The binder covers a patch of an NYN domain-containing protein from the Microgenomates group, made up of one face of a helix, the loop that follows it, a second nearby loop and the start of the chain. It is a nanobody, and it meets this surface with both its CDR loops and its framework.

Target sequence: MSSSQSPTTYLFVDGSNLYGSQYELFGPDKFLVFSRYVQELELALKTTFVKIYFYASYSPTPSRPTDKQKRYLRNEQYFYRSVIDTPRTIFFKGYRSLTSGKEKEVDVALAADIVDFAHRRKFSHMVLHSGDADFMAALEKVRKLKLPVSVVCMENNVMYRSIIHYPTTIITLDEHKLKINSRGIKNRPIIHSTESTTFIFFI

Starting nanobody: QVQLVESGGGLVQAGGSLRLSCAASGSISSNAVWGWYRQAPGKQRELVAAIYSNGDTNYADSVKGRFTLSRDNAKNTVYLQMNSLKPEDTAVYYCNVVDDDQYWGQGTQVTVSS

Computed backbone of the complex, before any changes:
């Protein structure tokens, strides 16, 4: 049985991109349950992820946070807890600057791991969740190694430059449900997704 | 090392039922994901059903409502009950376990005649 018949798929998640996207769509009082996100994505991509690498930082806590900042930080804690509680997941934690909001260390770690794991042949297929085109250079290195690359984005944060190069799945919401749409090659019809995801709300 | 042993495949007429079993030898974490894939001739191997560590199940749309995946943790075994079988279900079915590593069974043929 060839390795193309027995897939080893890794998921890499730009955690700040995913968190920011989901917060914009349905925060502050709701959050995406990461284990359900993983399950729905596995069904849509028709594979089980062997490893899930999640890269994000915890937002710094201001000394006197506004009510808006408090809700954002609380939602972040609930969402990241759901990530930590998801099996097969390795969480790379960094810390964000109060002044810039950027997490350069985390983005570098993500890009470096993608290229390192590809050269080491840790996976036969990789999936990246990010809308940030800064990762295109890392994805190109994986493609040059002849390893399949797929991209996943939330509907409000799409990596448009990836669509002509890689199969791209766009996650949408419809009345408390996640829908997954696939877009791979230019001028192909959008393949509408799969099963709904039930959100779990914490008060 | 973990080995997966599949059983229960065979030839069945359309509308019939089969029950596939997959037993693991060796240590499997309680966090493992157990699943069944299938591969029809000339097609890619694809996920059919998965059961997760928390008991959640997922099914491909083509089998939802007809197939039921269950797990017996005491026996390190999963079962796929396949009802209302169609010729389109004809494939080699593979058991899959994802733990710290990934494990595959050797596959069992399911053939559904019209």
């Amino acid at each position: 049985m060839s390795s193309s018949q027995s897939p080893t798929t890794y998921l890499f998640v730009d955690g700040s991109n995913l968190y920011g996207s989901q917060y914009e769509l349905f925060g502050p009082d709701k959050f995406l349950v990461f284990s359900r996100y993983v399950q729905e994505l596995e069904l849509a991509l028709k594979t089980t992820f062997v490893k899930i690498y999640f890269y994000a930082s915890y937002s710094p806590t201001p000394s006197r946070p506004t009510d808006k900042q408090k809700r954002y930080l609380r939602n972040e804690q609930y969402f990241y807890r759901s990530v930590i509680d998801t099996p097969r997941t390795i969480f790379f934690k960094g810390y964000r600057s109060l002044t810039s909001g950027k997490e350069k260390e985390v983005d570098v770690a993500l890009a470096a791991d993608i290229v390192d794991f590809a050269h080491r042949r840790k996976f036969s297929h990789m999936v990246l969740h990010s809308g940030d085109a800064d990762f295109m250079a890392a994805l190109e290195k994986v493609r040059k190694l002849k390893l399949p690359v797929s991209v996943v984005c939330m509907e409000n944060n799409v990596m448009y430059r990836s669509i002509i190069h890689y199969p791209t799945t766009i996650i949408t919401l419809d009345e408390h449900k996640l829908k997954i749409n696939s877009r791979g090659i230019k001028n192909r019809p959008i393949i509408h997704s799969t099963e709904s995801t039930t959100f779990i709300f914490f008060i | 090392q973990v080995q997966l042993v599949e059983s229960g495949g065979g030839l069945v007429q359309a509308g019939g039922s089969l029950r596939l079993s997959c037993a693991a030898s060796g240590s499997i974490s309680s966090n493992a994901v157990w699943g069944w894939y299938r591969q029809a001739p000339g097609k890619q191997r694809e996920l059919v059903a998965a059961i997760y560590s928390n008991g959640d199940t997922n099914y491909a749309d083509s089998v939802k409502g007809r197939f039921t995946l269950s797990r017996d943790n005491a026996k390190n075994t999963v079962y796929l009950q396949m009802n209302s079988l169609k010729p389109e279900d004809t494939a080699v079915y593979y058991c899959n376990v994802v733990d710290d590593d990934q494990y595959w069974g050797q596959g069992t043929q399911v053939t559904v005649s019209s």

Residues are numbered sequentially along each chain, not by an antibody scheme. All structures and outcomes here are computed, with the effect of each change inferred from a model of the complex and not measured.

## Variant 1: Y52R

The binder's Y52, in CDR2, rests against target Q39 and hydrogen-bonds to target E42. Arginine here is predicted to weaken binding greatly, and the model finds no reliable pose. Although it could in principle pair with E42, a flexible, charged side chain seems a poor substitute for the ring.

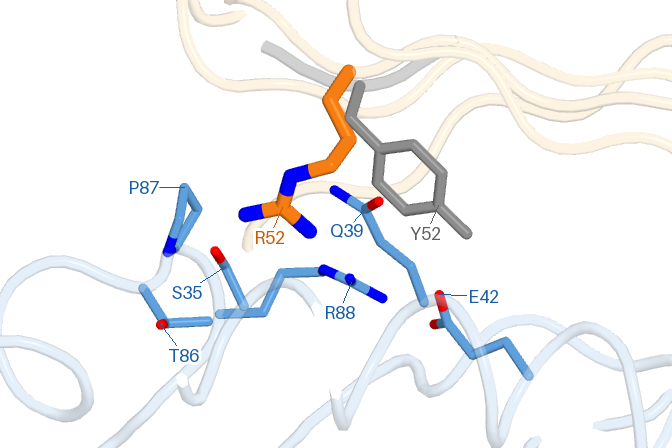
Y52R laid onto the earlier pose near target Q39, E42 and R88, with the old side chain gray, the new one orange and target residues blue. The close-ups each come from a single predicted structure, whose polar contacts are dashed; the discussion ignores those that don't recur across predictions.

## Variant 2: Y52S and N58D

Serine replaces the same tyrosine, while aspartate replaces CDR2's N58, which grazes target Q39, E40 and L43. The pair is expected to reduce affinity sharply, leaving no convincing complex. Serine probably lacks tyrosine's reach, and aspartate may be repelled by E40, but the effects cannot be separated.

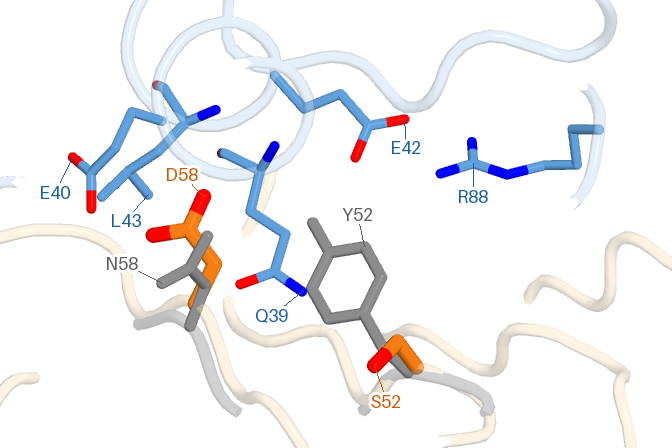
Y52S and N58D laid onto the earlier pose, near target Q39, E40, E42 and L43.

## Variant 3: Y52L

Leucine now takes the tyrosine's place beside target Q39 and E42. The change is predicted to be strongly deleterious, again without a dependable pose. Together, the substitutions suggest that this site needs both a flat packing surface and a well-placed hydroxyl.

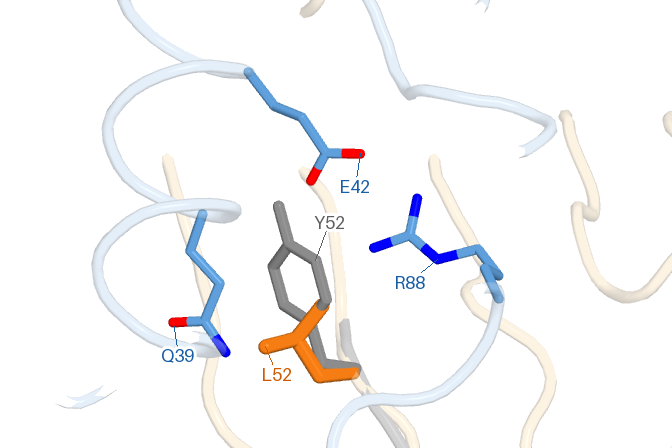
Y52L laid onto the earlier pose, near target Q39, E42 and R88.

## Variant 4: I28L and S29T

Neither of these CDR1 residues makes lasting contact with the target. The variant is predicted to bind more tightly and becomes the best design so far, so both changes carry forward. The new side chains also stay clear of the target, leaving the gain unexplained by contacts. An effect on loop shape is possible.

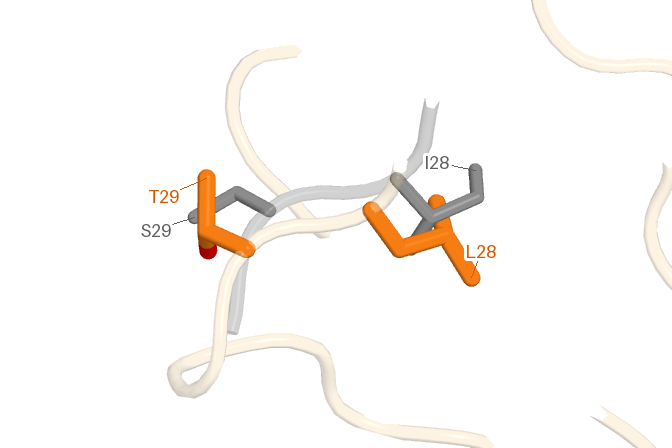
I28L and S29T, with no target residue close enough to draw.

## Variant 5: S53L and V98F

S53 in CDR2 brushes target P87, and V98 in CDR3 nestles against target V50 and R88. Enlarging both is predicted to weaken binding. The nanobody docks differently, with L53 against a patch including target Y58 and Y80, and F98 against one including K70 and L73. The original site may lack room for one or both.

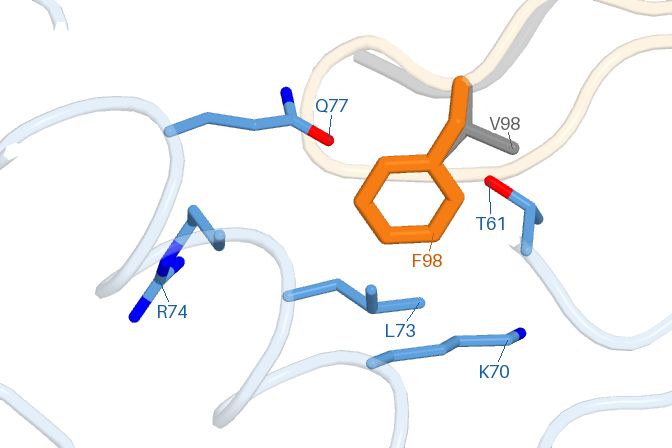
V98F with the old binder laid onto the new pose, near target T61, K70, L73 and Q77.

## Variant 6: Y59Q and N96D

Y59 in CDR2 only skims target L43, while N96 in CDR3 hydrogen-bonds to target T48. Together the changes are expected to reduce affinity greatly, and no credible pose emerges. Aspartate cannot donate a hydrogen bond as asparagine can and is costly to bury, though Y59Q may also contribute.

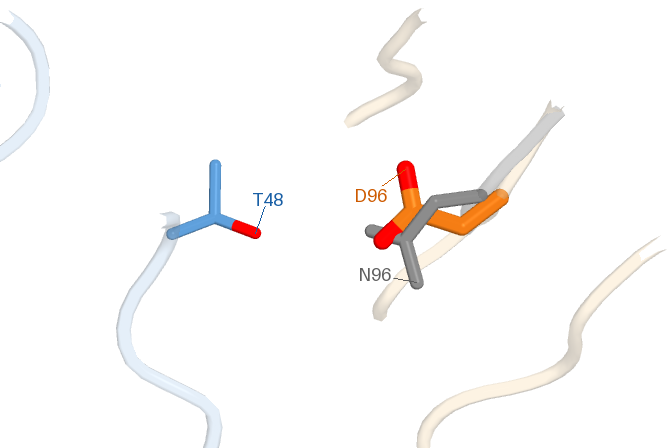
N96D laid onto the earlier pose, beside target T48.

## Variant 7: N54K

N54, in CDR2, makes only glancing contact with target Q39. With lysine, the nanobody is predicted to bind far more weakly. K54 finds no stable partner and the pose shifts, costing binder R45 its hydrogen bond to the target Q5 backbone and binder L47 its backbone bond to target K46. The damage may therefore arise far from the change itself.

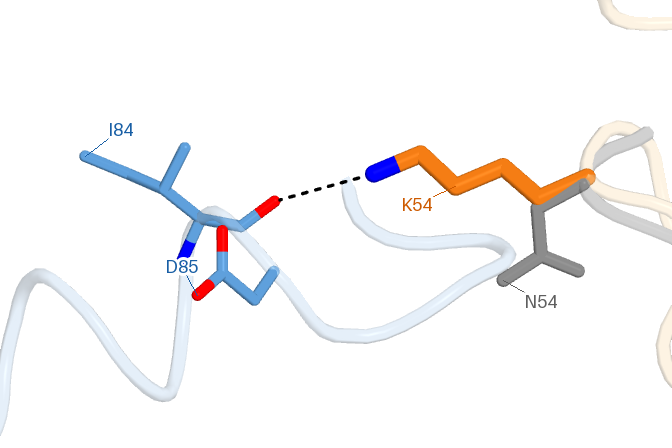
N54K with the old binder laid onto the new pose, near target I84 and D85.

## Variant 8: N58F and Y59F

In the best design so far, N58 hydrogen-bonds to the backbone of target Q39 and leans on target L43, which Y59 just reaches. Two phenylalanines are predicted to be highly deleterious, and the complex cannot be placed with confidence. A ring at 58 may crowd the helix, although neither change is tested alone.

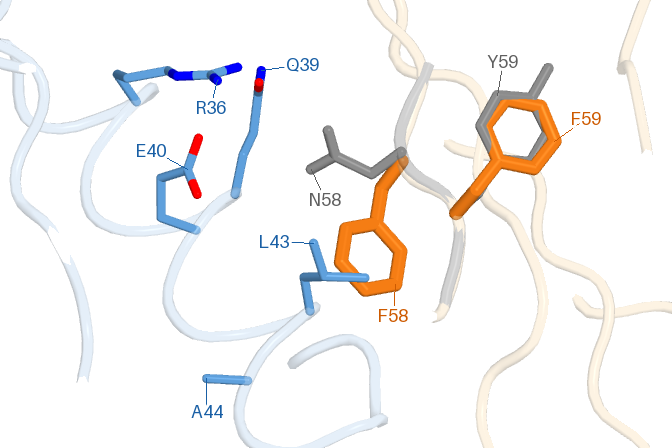
N58F and Y59F laid onto the earlier pose, near target Q39, E40 and L43.

## Variant 9: N31I and N54A

N31 in CDR1 lies against target P87, and N54 brushes target Q39. This pair is predicted to weaken binding substantially. I31 still rests on P87, while A54 has no consistent contact. Such modest differences do not account for so large a drop.

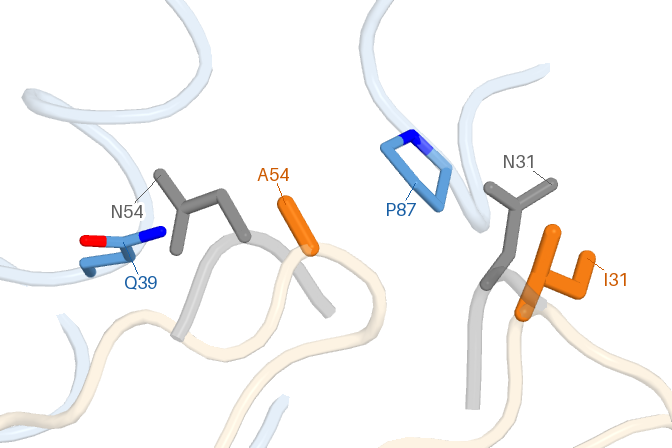
N31I and N54A, with target P87 and Q39.

## Variant 10: V33N and Q102E

V33 in CDR1 presses against target R88. Q102 in CDR3 hydrogen-bonds to target T8 and the P7 backbone, and also contacts target V50. The variant is predicted to bind much more weakly. It adopts another pose, with N33 bonding to the backbone of target I164 and H165, and E102 grazing H165. Losing valine's nonpolar surface or glutamine's hydrogen-bond donor could each unsettle the original site.

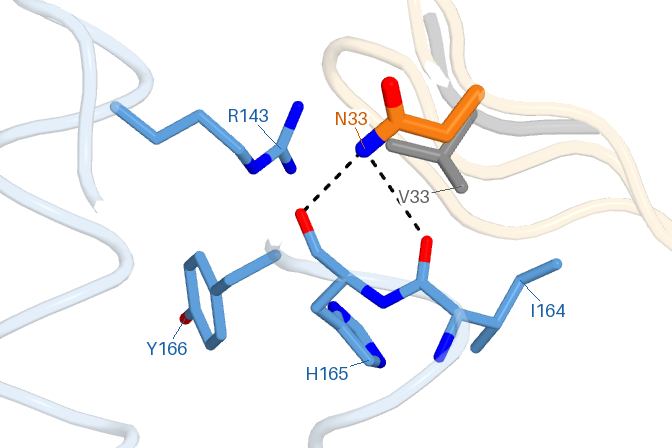
V33N with the old binder laid onto the new pose, near target I164, H165 and Y166.

## Variant 11: D56E and Y59R

D56 in CDR2 hydrogen-bonds to target Q39, and Y59 sits at the edge of target L43. The combination is expected to reduce affinity severely, with no trustworthy pose. Glutamate keeps the charge but may overshoot its partner. This variant alone cannot show which change is responsible.

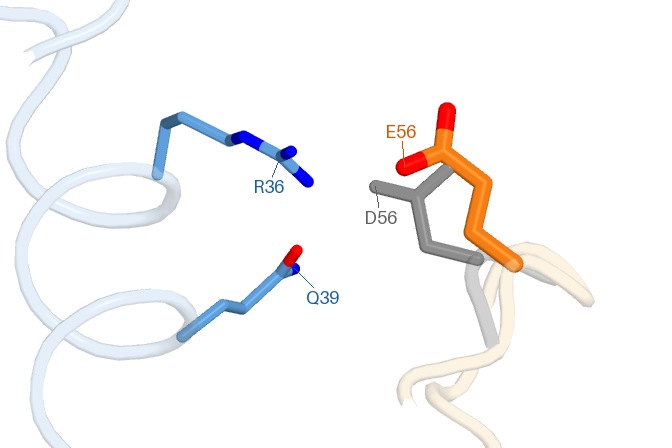
D56E laid onto the earlier pose, near target R36 and Q39.

## Variant 12: D56S

Serine alone now replaces the aspartate that bonds to target Q39. This is predicted to weaken binding, even though S56 keeps that hydrogen bond. The missing charge may matter, since D56 forms a salt bridge with target R36 in the starting model.

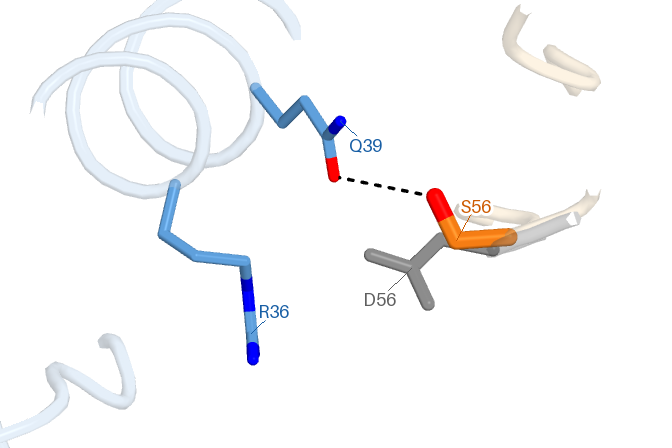
D56S beside target R36 and Q39.

## Variant 13: D100W

D100 in CDR3 has only marginal contact with target K51. Tryptophan is predicted to be strongly deleterious. W100 bonds to K51 through the backbone and binder D56 gains a salt bridge to target R36, but D56 loses target Q39 and binder V98 loses target V50. The large ring may disturb CDR3 without adding any packing of its own.

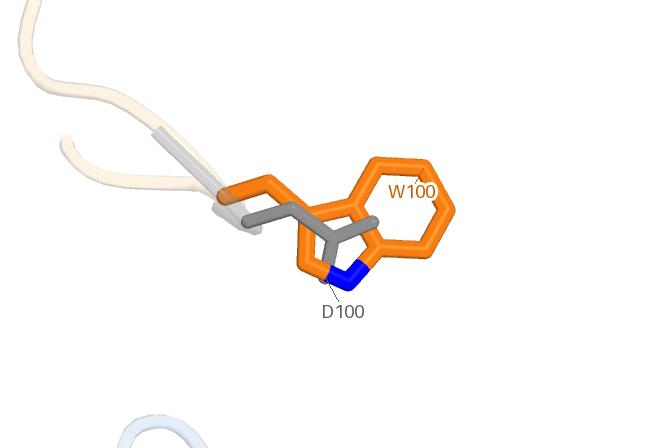
D100W, with no target residue close enough to draw.

## Variant 14: N54L and D56R

Both original residues face target Q39, N54 loosely and D56 through a hydrogen bond. The pair is predicted to be roughly neutral and is not kept. Both new side chains rest on Q39, and R56 also contacts target L43 and forms a salt bridge with target E40. However, the pose shifts and framework Y37 loses its hold on target T47 and T48, so gains and losses probably cancel.

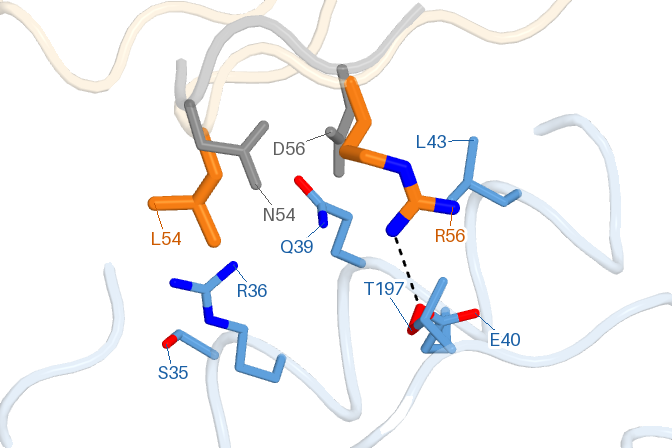
N54L and D56R with the old binder laid onto the new pose, near target Q39, E40 and L43.

## Variant 15: Y59R

Arginine replaces the tyrosine that skims target L43, this time as the only change. It is expected to enhance affinity, and the variant becomes the best design so far. R59 still hardly reaches L43, but binder L47 gains packing against target E42, while binder N58 loses its bond to the target Q39 backbone. The benefit may be indirect. The result also points to D56E, alone or in combination, as the problem in variant 11.

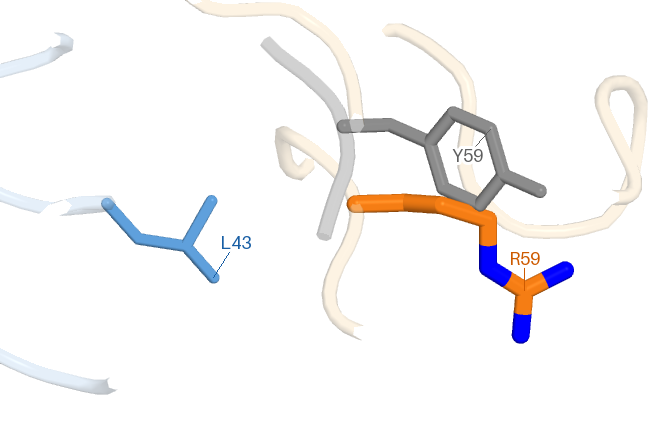
Y59R beside target L43.

## Variant 16: D56S and T57L

D56 now both bonds to and lies against target Q39, while its neighbor T57 has no regular contact. Predicted binding is essentially unchanged, and the pair is not kept. S56 retains the hydrogen bond and L57 brushes target L43. The pose shifts, trading contacts with target R88 and T47 for new ones with P7. Serine seems better tolerated than before, perhaps because of L57, R59 or the shift.

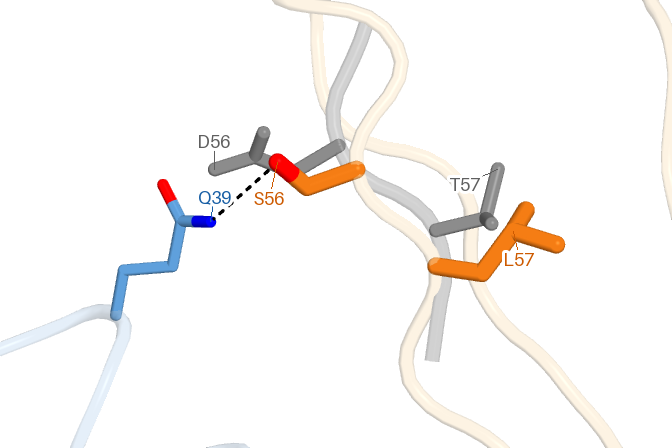
D56S and T57L with the old binder laid onto the new pose, near target Q39.

## Variant 17: S53G and N58G

S53 grazes target P87, and N58 rests on target L43. Replacing both with glycine is predicted to strengthen binding, and both changes are kept. G53 makes no persistent contact and G58 only skims L43, so added contacts are not the explanation. Less bulk or more backbone freedom may help CDR2 settle against the helix.

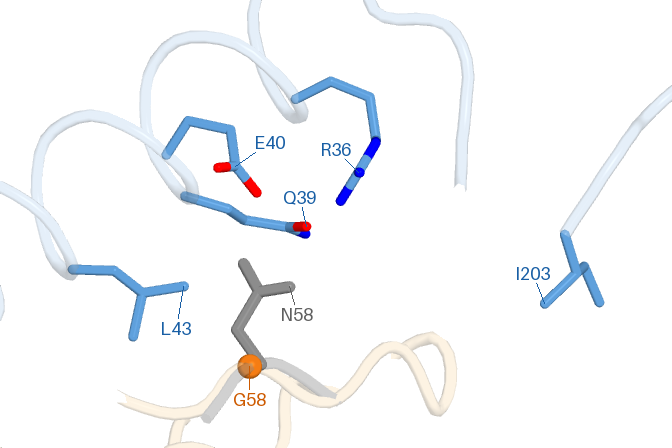
N58G near target R36, Q39, E40 and L43.

## What this target wants

The best design overall is variant 17, which carries I28L, S29T, S53G, N58G and Y59R. Its interface is modelled with confidence, and it is predicted to bind far more tightly than the starting nanobody.

Final sequence: QVQLVESGGGLVQAGGSLRLSCAASGSLTSNAVWGWYRQAPGKQRELVAAIYGNGDTGRADSVKGRFTLSRDNAKNTVYLQMNSLKPEDTAVYYCNVVDDDQYWGQGTQVTVSS

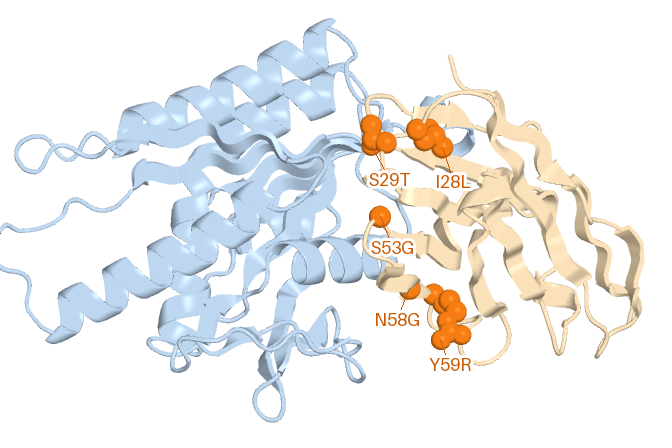
The final complex, with the target pale blue, the binder pale orange and side chains that differ from the start as orange spheres.

The predictions favor preserving the central contacts and adjusting their surroundings. On the target's helix, Q39 and E42 call for tyrosine at binder position 52. A short acid at 56 suits target R36 and Q39, though serine and arginine are tolerated alongside other changes.

The framework, never varied here, supplies much of the modelled grip. Binder Y37, E46 and L47 hold the target's K46 to T48 loop, while Q44, R45 and W104 meet the start of its chain. The favored design also keeps compact valines at 33 and 98 against target R88, and neutral amides at 31, 96 and 102 against target P87, T48 and T8, although these were only changed in pairs.

At the margins, the predictions favor arginine at 59, glycines together at 53 and 58, and leucine at 28 with threonine at 29. They argue against replacing Y52, or introducing lysine at 54, tryptophan at 100 and probably glutamate at 56. New contacts bring no predicted gain in these variants when they come at the cost of the framework's hold.